Student: The target is a DUF1896 family protein from Bacteroidales: MVHSKYYKELKQYLEDYHPNLVKDEEFITTRSELAQETFIECSREGMNIEECQNEVNEVLYSGLHFSLYQLVEDIIEEMNLSFSDKDKFIMQMFLLIQPIAEKYKLDDNFERTSEYDKLYTEISQHINQYIKDYELQ

The starting nanobody, numbered sequentially along its chain, is: EVQLVESGGGLVQPGRSLTLSCAASGFISDSNFMGWYRQAPGKQRELVAAILNEYTAYADSVKGRFTISRDNAKNSIYLQMNSLRPEDTALYYCARDESSSVPIILVWGQGTQVTVSS

The predicted pose of the binder on its target:
Amino acid sequence: MVHSKYYKELKQYLEDYHPNLVKDEEFITTRSELAQETFIECSREGMNIEECQNEVNEVLYSGLHFSLYQLVEDIIEEMNLSFSDKDKFIMQMFLLIQPIAEKYKLDDNFERTSEYDKLYTEISQHINQYIKDYELQ
Amino acid sequence: EVQLVESGGGLVQPGRSLTLSCAASGFISDSNFMGWYRQAPGKQRELVAAILNEYTAYADSVKGRFTISRDNAKNSIYLQMNSLRPEDTALYYCARDESSSVPIILVWGQGTQVTVSS
């Protein structure tokens, strides 16, 4: 199947920031087709390329601007620890902190709220305790 | 609409083993987030084990004793619980992501009781 550039762009973004969505072909295809339709409509309305790209990005990445995975990665990177497989550890912590994260609305504005600092602290405390317990074994 | 049905709970003595099963009514794949949660009386529900793609993760209290696995052909996940302790007594729930939404939205089963007592 031939995939648009928006399909490829979204898939790469999900690989980096939303790994739980990267294999959801229906989601990626549907969203990328909507993005392509948005670009066509913006062009027909006479918007310049920058304006059209902004409209497309709002559609393509809607609800995806905040990444819980990236937050977990940032926290672990700040710990400056040696890992035999850091990417695996990051993914494991991403899975384990889901009960903490489910208490929050992780929409596109989340990083600008005081809830961001609260979530950061809760996840950091959880991961620090996990590492402490693991090292004692 | 996805439904989850847990089974395999029961009363067992400390040190023994149980296997919990969770059957999903809809298709599951490696890309689905799935997990086992438990809730003891008067406590909040806690994540015990999770699986996504090739990754598994466990709460510290069960690491080394519990194993989560997935069989996509049977639309099921399992929790092998070894060396059971009285503090493992709880209602065990299966959960999976509802859809490809962001944030992750979970659907839950009704739970299966595990009681570890002499």
């Amino acid at each position: 199947m031939v995939h648009s550039k928006y399909y490829k762009e979204l898939k790469q973004y999900l690989e980096d920031y939303h790994p739980n969505l990267v294999k959801d072909e229906e989601f990626i295809t549907t969203r990328s087709e909507l993005a392509q339709e948005t670009f066509i409509e913006c062009s027909r309305e006479g918007m310049n390329i920058e304006e059209c790209q902004n409209e497309v990005n709002e559609v393509l990445y809607s609800g995806l601007h905040f990444s819980l995975y990236q937050l977990v990665e940032d926290i672990i990177e700040e710990m400056n620890l040696s890992f035999s497989d850091k990417d695996k550890f990051i993914m494991q912590m991403f899975l384990l902190i889901q009960p903490i994260a489910e208490k929050y609305k992780l929409d596109d504005n989340f990083e600008r709220t005081s809830e961001y600092d609260k979530l950061y602290t809760e996840i950091s405390q959880h991961i620090n305790q996990y590492i402490k317990d693991y090292e004692l074994q | 609409e996805v439904q989850l049905v847990e089974s395999g709970g029961g009363l067992v003595q400390p040190g023994r083993s149980l296997t919990l099963s969770c059957a999903a009514s809809g298709f599951i794949s490696d890309s689905n987030f799935m997990g086992w949660y438990r809730q003891a009386p008067g406590k909040q529900r806690e994540l015990v084990a999770a699986i996504l793609n090739e990754y598994t993760a466990y709460a510290d209290s069960v690491k080394g004793r519990f194993t989560i696995s997935r069989d996509n052909a049977k639309n099921s996940i399992y929790l092998q619980m070894n060396s059971l302790r009285p503090e493992d007594t709880a209602l065990y729930y299966c959960a999976r992501d509802e859809s490809s939404s962001v944030p992750i939205i979970l659907v839950w089963g009704q739970g299966t009781q595990v009681t570890v007592s002499s």

All structures and binding changes here are computed predictions, unconfirmed by measurement.

In the first trial, does S31W damage the interface?

Tutor: No, binding is predicted to hold. In CDR1, serine and tryptophan both rest against target K23, so the large ring finds no new partner. The parent sequence, meaning the best design so far, keeps serine.

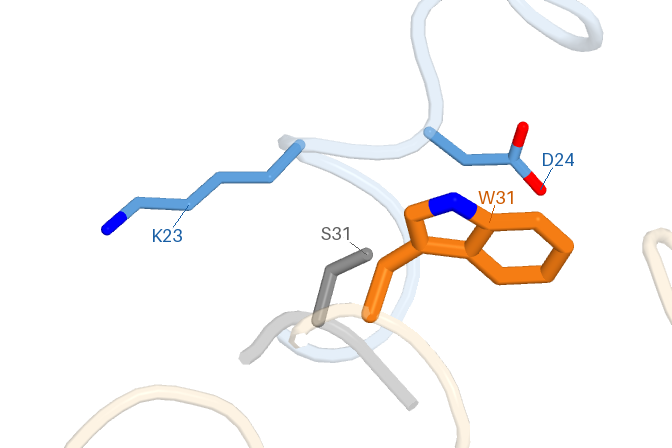
S31W near target K23 and D24, with the old side chain gray, the new one orange and target residues blue. The close-ups each come from a single predicted structure, whose polar contacts are dashed; the text goes by what most predictions agree on, which may be fewer bonds.

Student: Does binding survive L52I+E98P+V102S intact?

Tutor: No, it is predicted to weaken greatly, and no reliable complex emerges. In the parent sequence, L52 in CDR2 meets target N20 and L95, while V102 in CDR3 meets target L21 and L64. Binder E98 has no stable partner. Altered packing or a proline-constrained loop could be responsible.

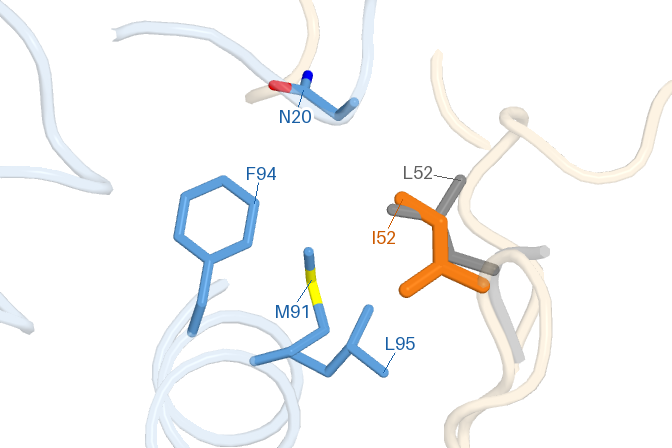
L52I near target N20, M91, F94 and L95.

Student: Does N53L+Y55I give better affinity than the parent sequence has?

Tutor: Yes, better predicted affinity, and both CDR2 substitutions carry forward. N53 only grazes target P19 and K23, whereas leucine settles against K23, perhaps along its hydrocarbon stem. Position 55 keeps target M91 and trades K88 for Q92. Binder A50 also gains contact with target L95, and binder S101 a backbone hydrogen bond to target N20. Neither substitution can be credited alone.

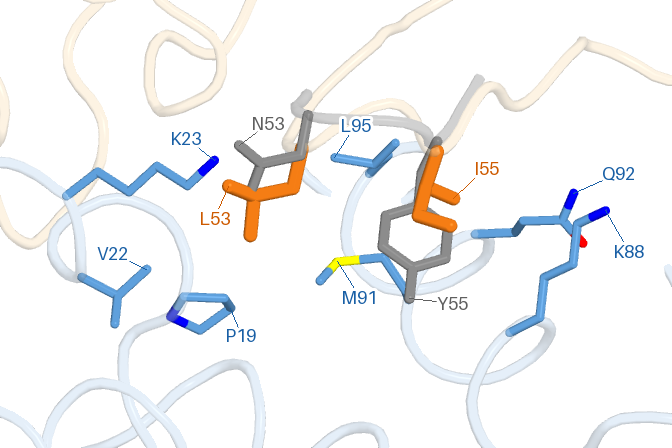
N53L+Y55I near target K23, K88, M91 and Q92.

Student: How does I55S+Y58V+S100K compare with this new parent sequence?

Tutor: It is expected to underperform. Serine 55 keeps target M91 but loses Q92, and position 58 remains marginal. In CDR3, lysine 100 lies against target F27, giving up serine's hydrogen bond to target D24, and the binder's S101 bond also goes. An opposite charge nearby does not guarantee a salt bridge.

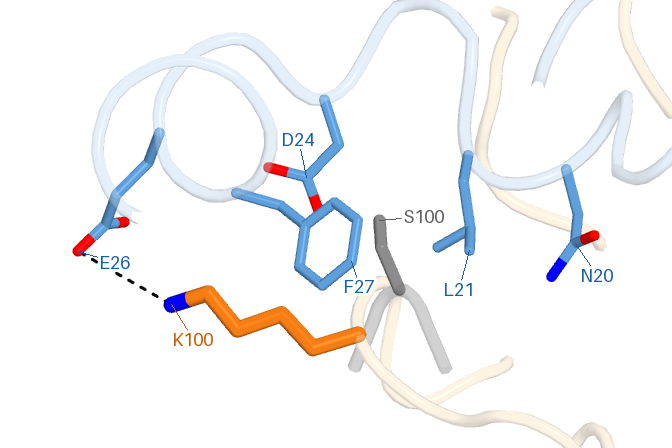
S100K near target D24, E26 and F27.

Student: Can you tell me whether V102G damages the interface?

Tutor: Yes, predicted binding suffers. Valine nestles against target H18, L21 and L64, while glycine only brushes L21, and the binder's S101 bond disappears. Lost nonpolar packing plausibly explains the cost in this parent sequence.

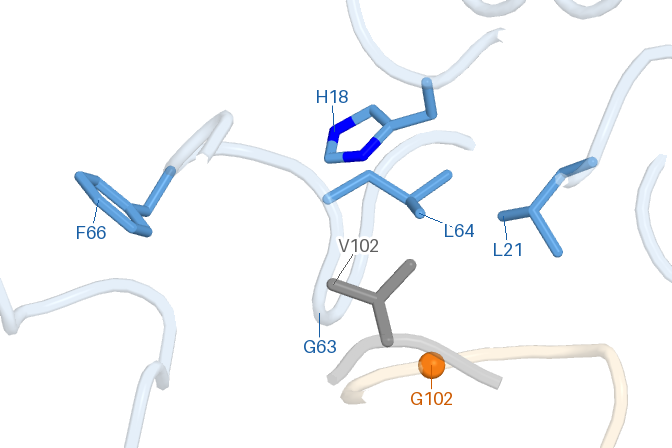
V102G near target H18, L21 and L64.

Student: Does binding survive I55Y+S100D?

Tutor: No, it weakens sharply in the prediction. Tyrosine returns to target K88 and M91, aspartate loses the hydrogen bond to target D24, and the contacts gained by binder A50 and S101 vanish. Repulsion between the two aspartates may contribute, though the tyrosine could share the blame.

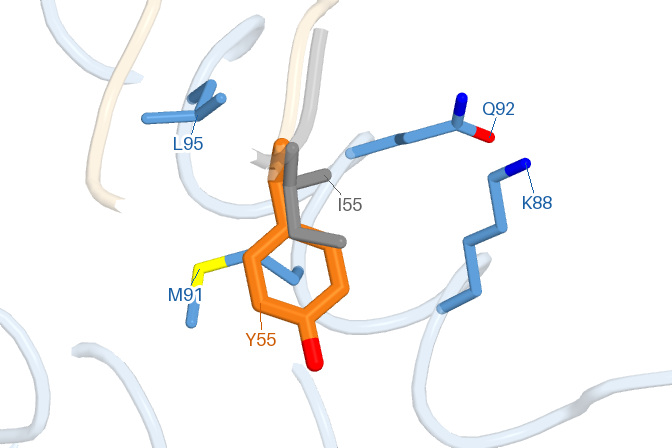
I55Y near target K88, M91, Q92 and L95.

Student: Does L53M+S100E give better affinity?

Tutor: No, far poorer predicted affinity, with no dependable binding arrangement. The parent sequence has L53 against target K23 and S100 bonded to target D24. Glutamate would again bring a negative charge toward D24, but there are no trustworthy new contacts to confirm that explanation.

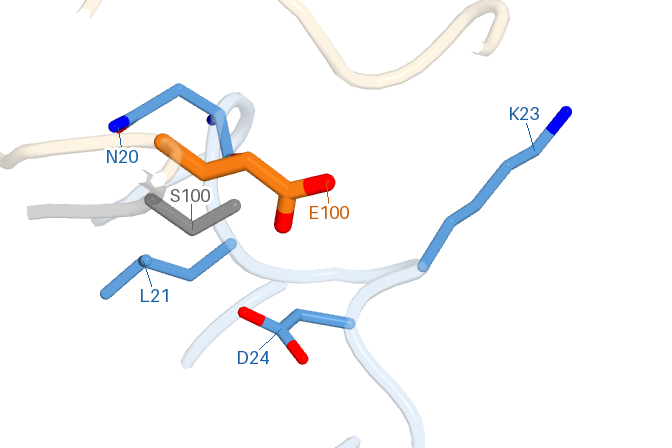
S100E laid onto the parent sequence's pose, near target K23 and D24.

Student: How does L52Y+P103I affect the binder?

Tutor: It is predicted to fall far below the parent sequence. L52 fits against target N20, F94 and L95. Tyrosine keeps L95, reaches M91 and hydrogen-bonds to the target's P19 backbone, but leaves N20 and F94. In CDR3, isoleucine loosens proline's contact with target L106, and binder V102 loses target H18 and L21. The new bond apparently cannot repay the lost packing.

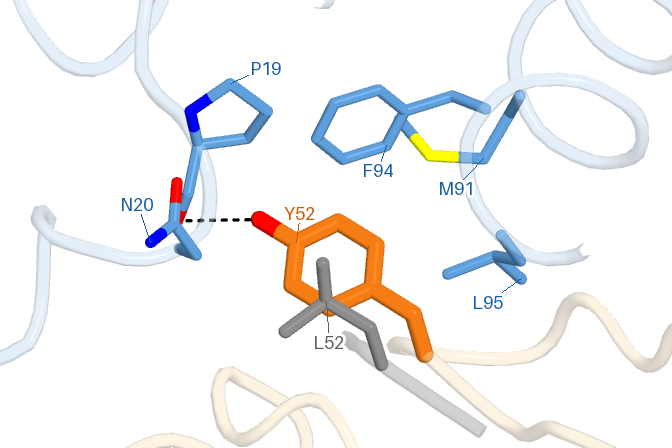
L52Y near target P19, N20, M91, F94 and L95.

Student: Does L53S+S100D+V102N harm the interface?

Tutor: Yes, computed binding suffers badly, and the binder cannot be placed with confidence. Polar groups replace the leucine against target K23 and the valine against target H18, L21 and L64, while an acid replaces the serine bonded to target D24. Any of these could contribute.

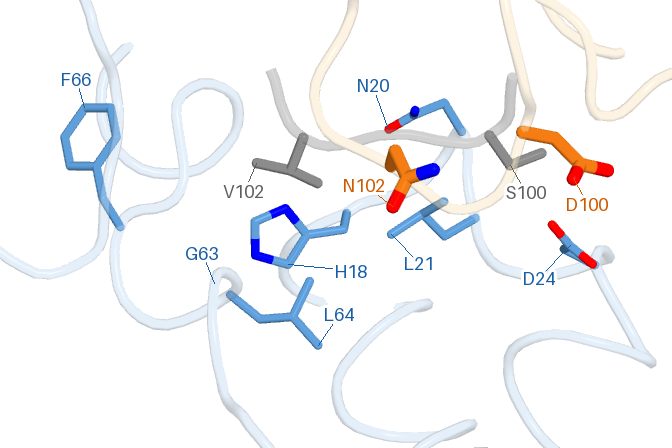
S100D+V102N laid onto the parent sequence's pose, near target H18, L21, D24 and L64.

Student: Does binding come through N32R+T56V+Y58I intact?

Tutor: Yes, and it is predicted to improve, so all three join the parent sequence. In CDR1, N32 has no steady partner, while arginine just reaches the oppositely charged target D24. In CDR2, valine preserves position 56's backbone hydrogen bond to target Q92, which needs no threonine hydroxyl. Position 58 goes from skimming target L96 and Y130 to a backbone hydrogen bond with Y130. The gain belongs to the set.

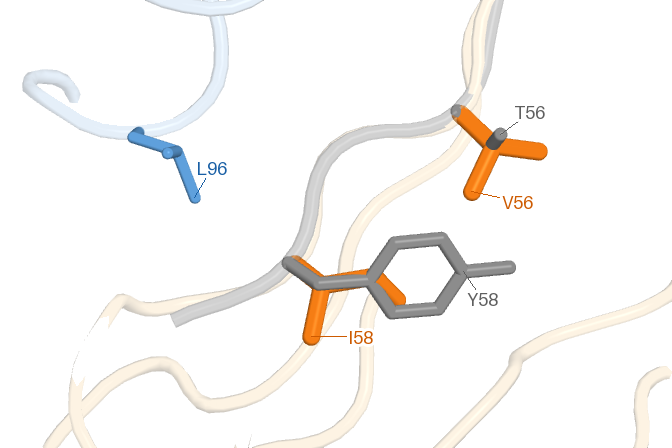
T56V+Y58I with target L96.

Student: Does S99N raise affinity?

Tutor: No, predicted affinity is about equal, and serine stays. Neither side chain at this CDR3 position engages the target steadily, which may explain the indifference.

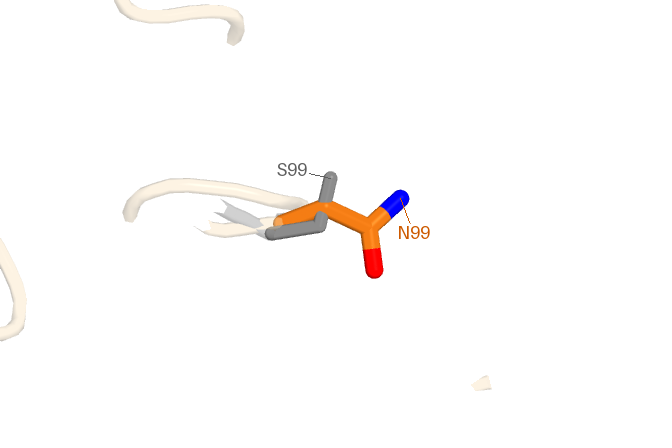
S99N, with no target residue close enough to be drawn.

Student: How would you evaluate S101D+I104L?

Tutor: It is expected to underperform the parent sequence by a wide margin. Aspartate loses serine's faint contact with target N20 and L21, and neighboring binder S100 stops packing against target D24. Leucine 104 keeps target N20 and adds Q98. Another acid in this stretch of CDR3 may be unwelcome, but its effect is not isolated.

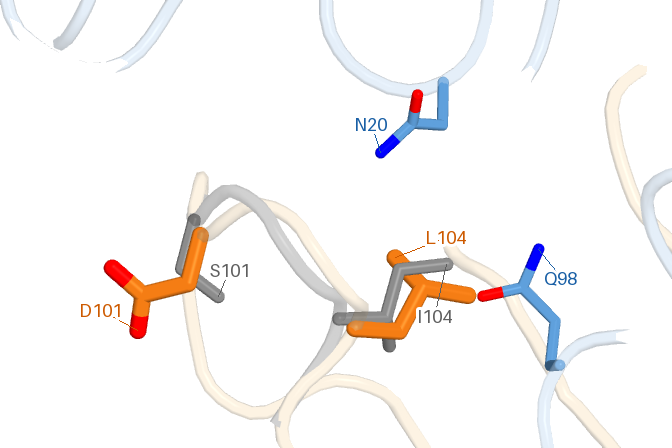
S101D+I104L with target N20 and Q98.

Student: Would V102G damage the interface of the current parent sequence?

Tutor: No, here it is predicted to benefit binding, and it is kept. Valine now packs only against target H18, while glycine forms a backbone-to-backbone hydrogen bond with target G63. Binder D97 gains a hydrogen bond to target N20, and binder L52 and L53 reach target F94 and V22, although the bonds to target Y130 and D24 from I58 and S100 go.

The only sequence difference from the earlier V102G trial is N32R+T56V+Y58I. In this setting valine seems to have less packing to lose, and glycine's flexibility may let the loop resettle.

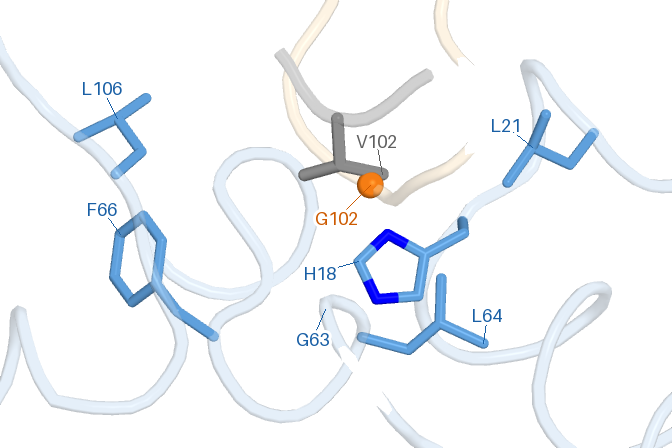
V102G near target H18, G63, L64 and L106.

Student: Does binding survive D97H intact?

Tutor: No, modelled binding weakens. In CDR3, aspartate's hydrogen bond to target N20 gives way to a glancing contact with target Q98. Binder residues 101 to 103 also lose their hold on target G63 and L106, suggesting that D97 helps position the loop.

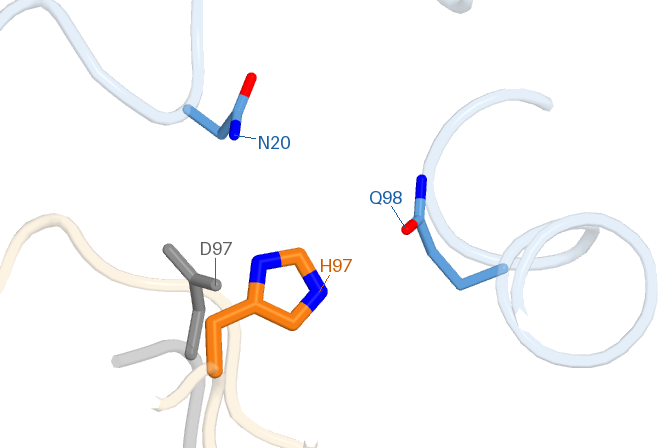
D97H near target N20 and Q98.

Student: Does A50G+D97S give better affinity?

Tutor: No, much poorer affinity is predicted. Glycine removes the CDR2 methyl group that touches target L95, and the shorter serine loses the bond to target N20. Binder F33, L52 and L53 also shed contacts, so the two truncations together appear to loosen their surroundings.

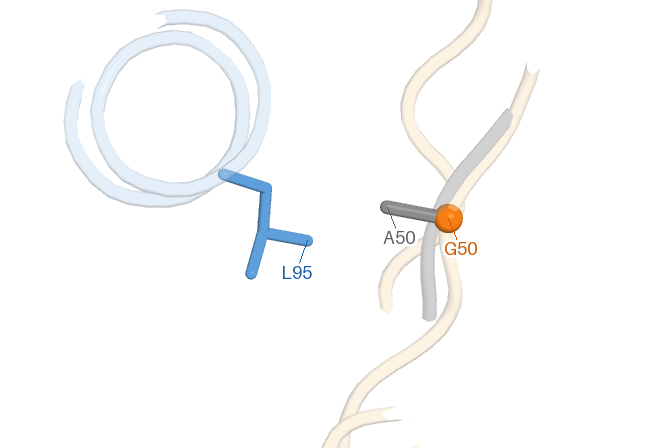
A50G beside target L95.

Student: How does A50L+I58L+D97R compare with the parent sequence?

Tutor: It is predicted to do far worse, with no credible docked structure. Leucine may crowd target L95 where A50 fits, and arginine reverses the charge of the residue bonded to target N20. Binder I58 only grazes the target beforehand. These remain guesses without new contacts to inspect.

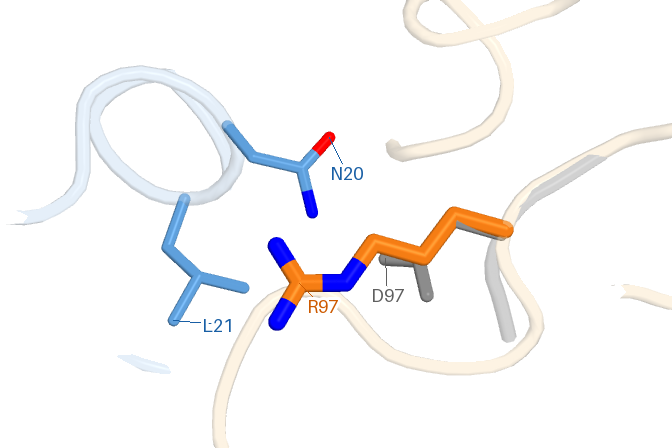
D97R laid onto the parent sequence's pose, near target N20 and L21.

Student: Can you tell me whether D97Y damages the interface?

Tutor: Yes, binding is expected to suffer. Tyrosine hydrogen-bonds to target Q98 and E102 instead of N20, while binder L52, L53 and S101 lose target F94, V22 and G63, respectively. As with histidine, a bulky ring seems to disturb the arrangement that aspartate supports.

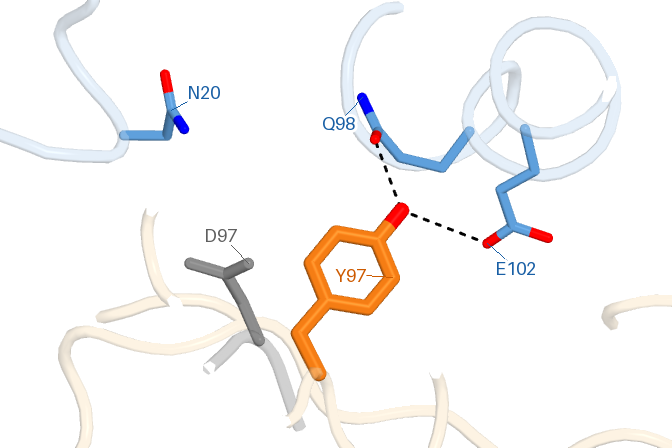
D97Y near target N20, Q98 and E102.

Student: Does binding survive D30Q?

Tutor: Yes, intact and about equal in the prediction, so the parent sequence is unchanged. Both CDR1 side chains lie against target D24. Glutamine removes a close pairing of negative charges, and the contacts do not explain why that brings no gain.

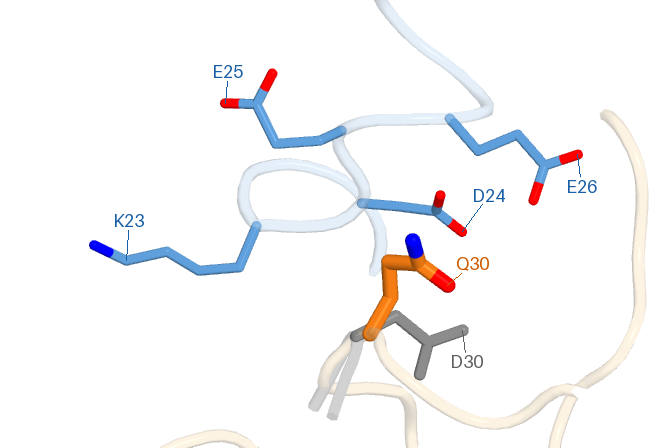
D30Q near target K23, D24, E25 and E26.

Student: Which design is best overall?

Tutor: The one carrying N32R+N53L+Y55I+T56V+Y58I+V102G, which is predicted to bind far better than the start and has a confidently modelled interface: EVQLVESGGGLVQPGRSLTLSCAASGFISDSRFMGWYRQAPGKQRELVAAILLEIVAIADSVKGRFTISRDNAKNSIYLQMNSLRPEDTALYYCARDESSSGPIILVWGQGTQVTVSS

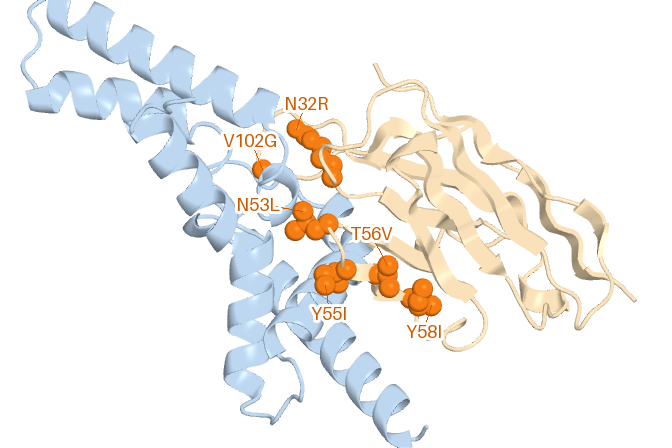
The final complex, with the target pale blue, the binder pale orange and side chains that differ from the start as orange spheres.

Student: What does this target want from a binder?

Tutor: The predictions favor nonpolar cover for the target's helical stretch from M91 to P99, supplied by binder F33, L47, A50, L52, I55, A57 and I104. They also favor leucine at binder position 53 against target V22 and K23, although most of these preferences come from combined substitutions or unchanged contacts.

Polar anchors complete the modelled interface. Binder D97 and the F33 backbone bond to target N20, the V56 backbone bonds to target Q92, and R32 forms a salt bridge with target D24. Glycine at binder position 102 pairs with the target's G63 backbone, but is favored only after N32R+T56V+Y58I.

The predictions argue against replacing binder D97, even with a residue that makes new hydrogen bonds. With less certainty, they favor keeping the binder's A50, L52 and P103, and small, neutral serines at 100 and 101, where every design with an acid fares much worse.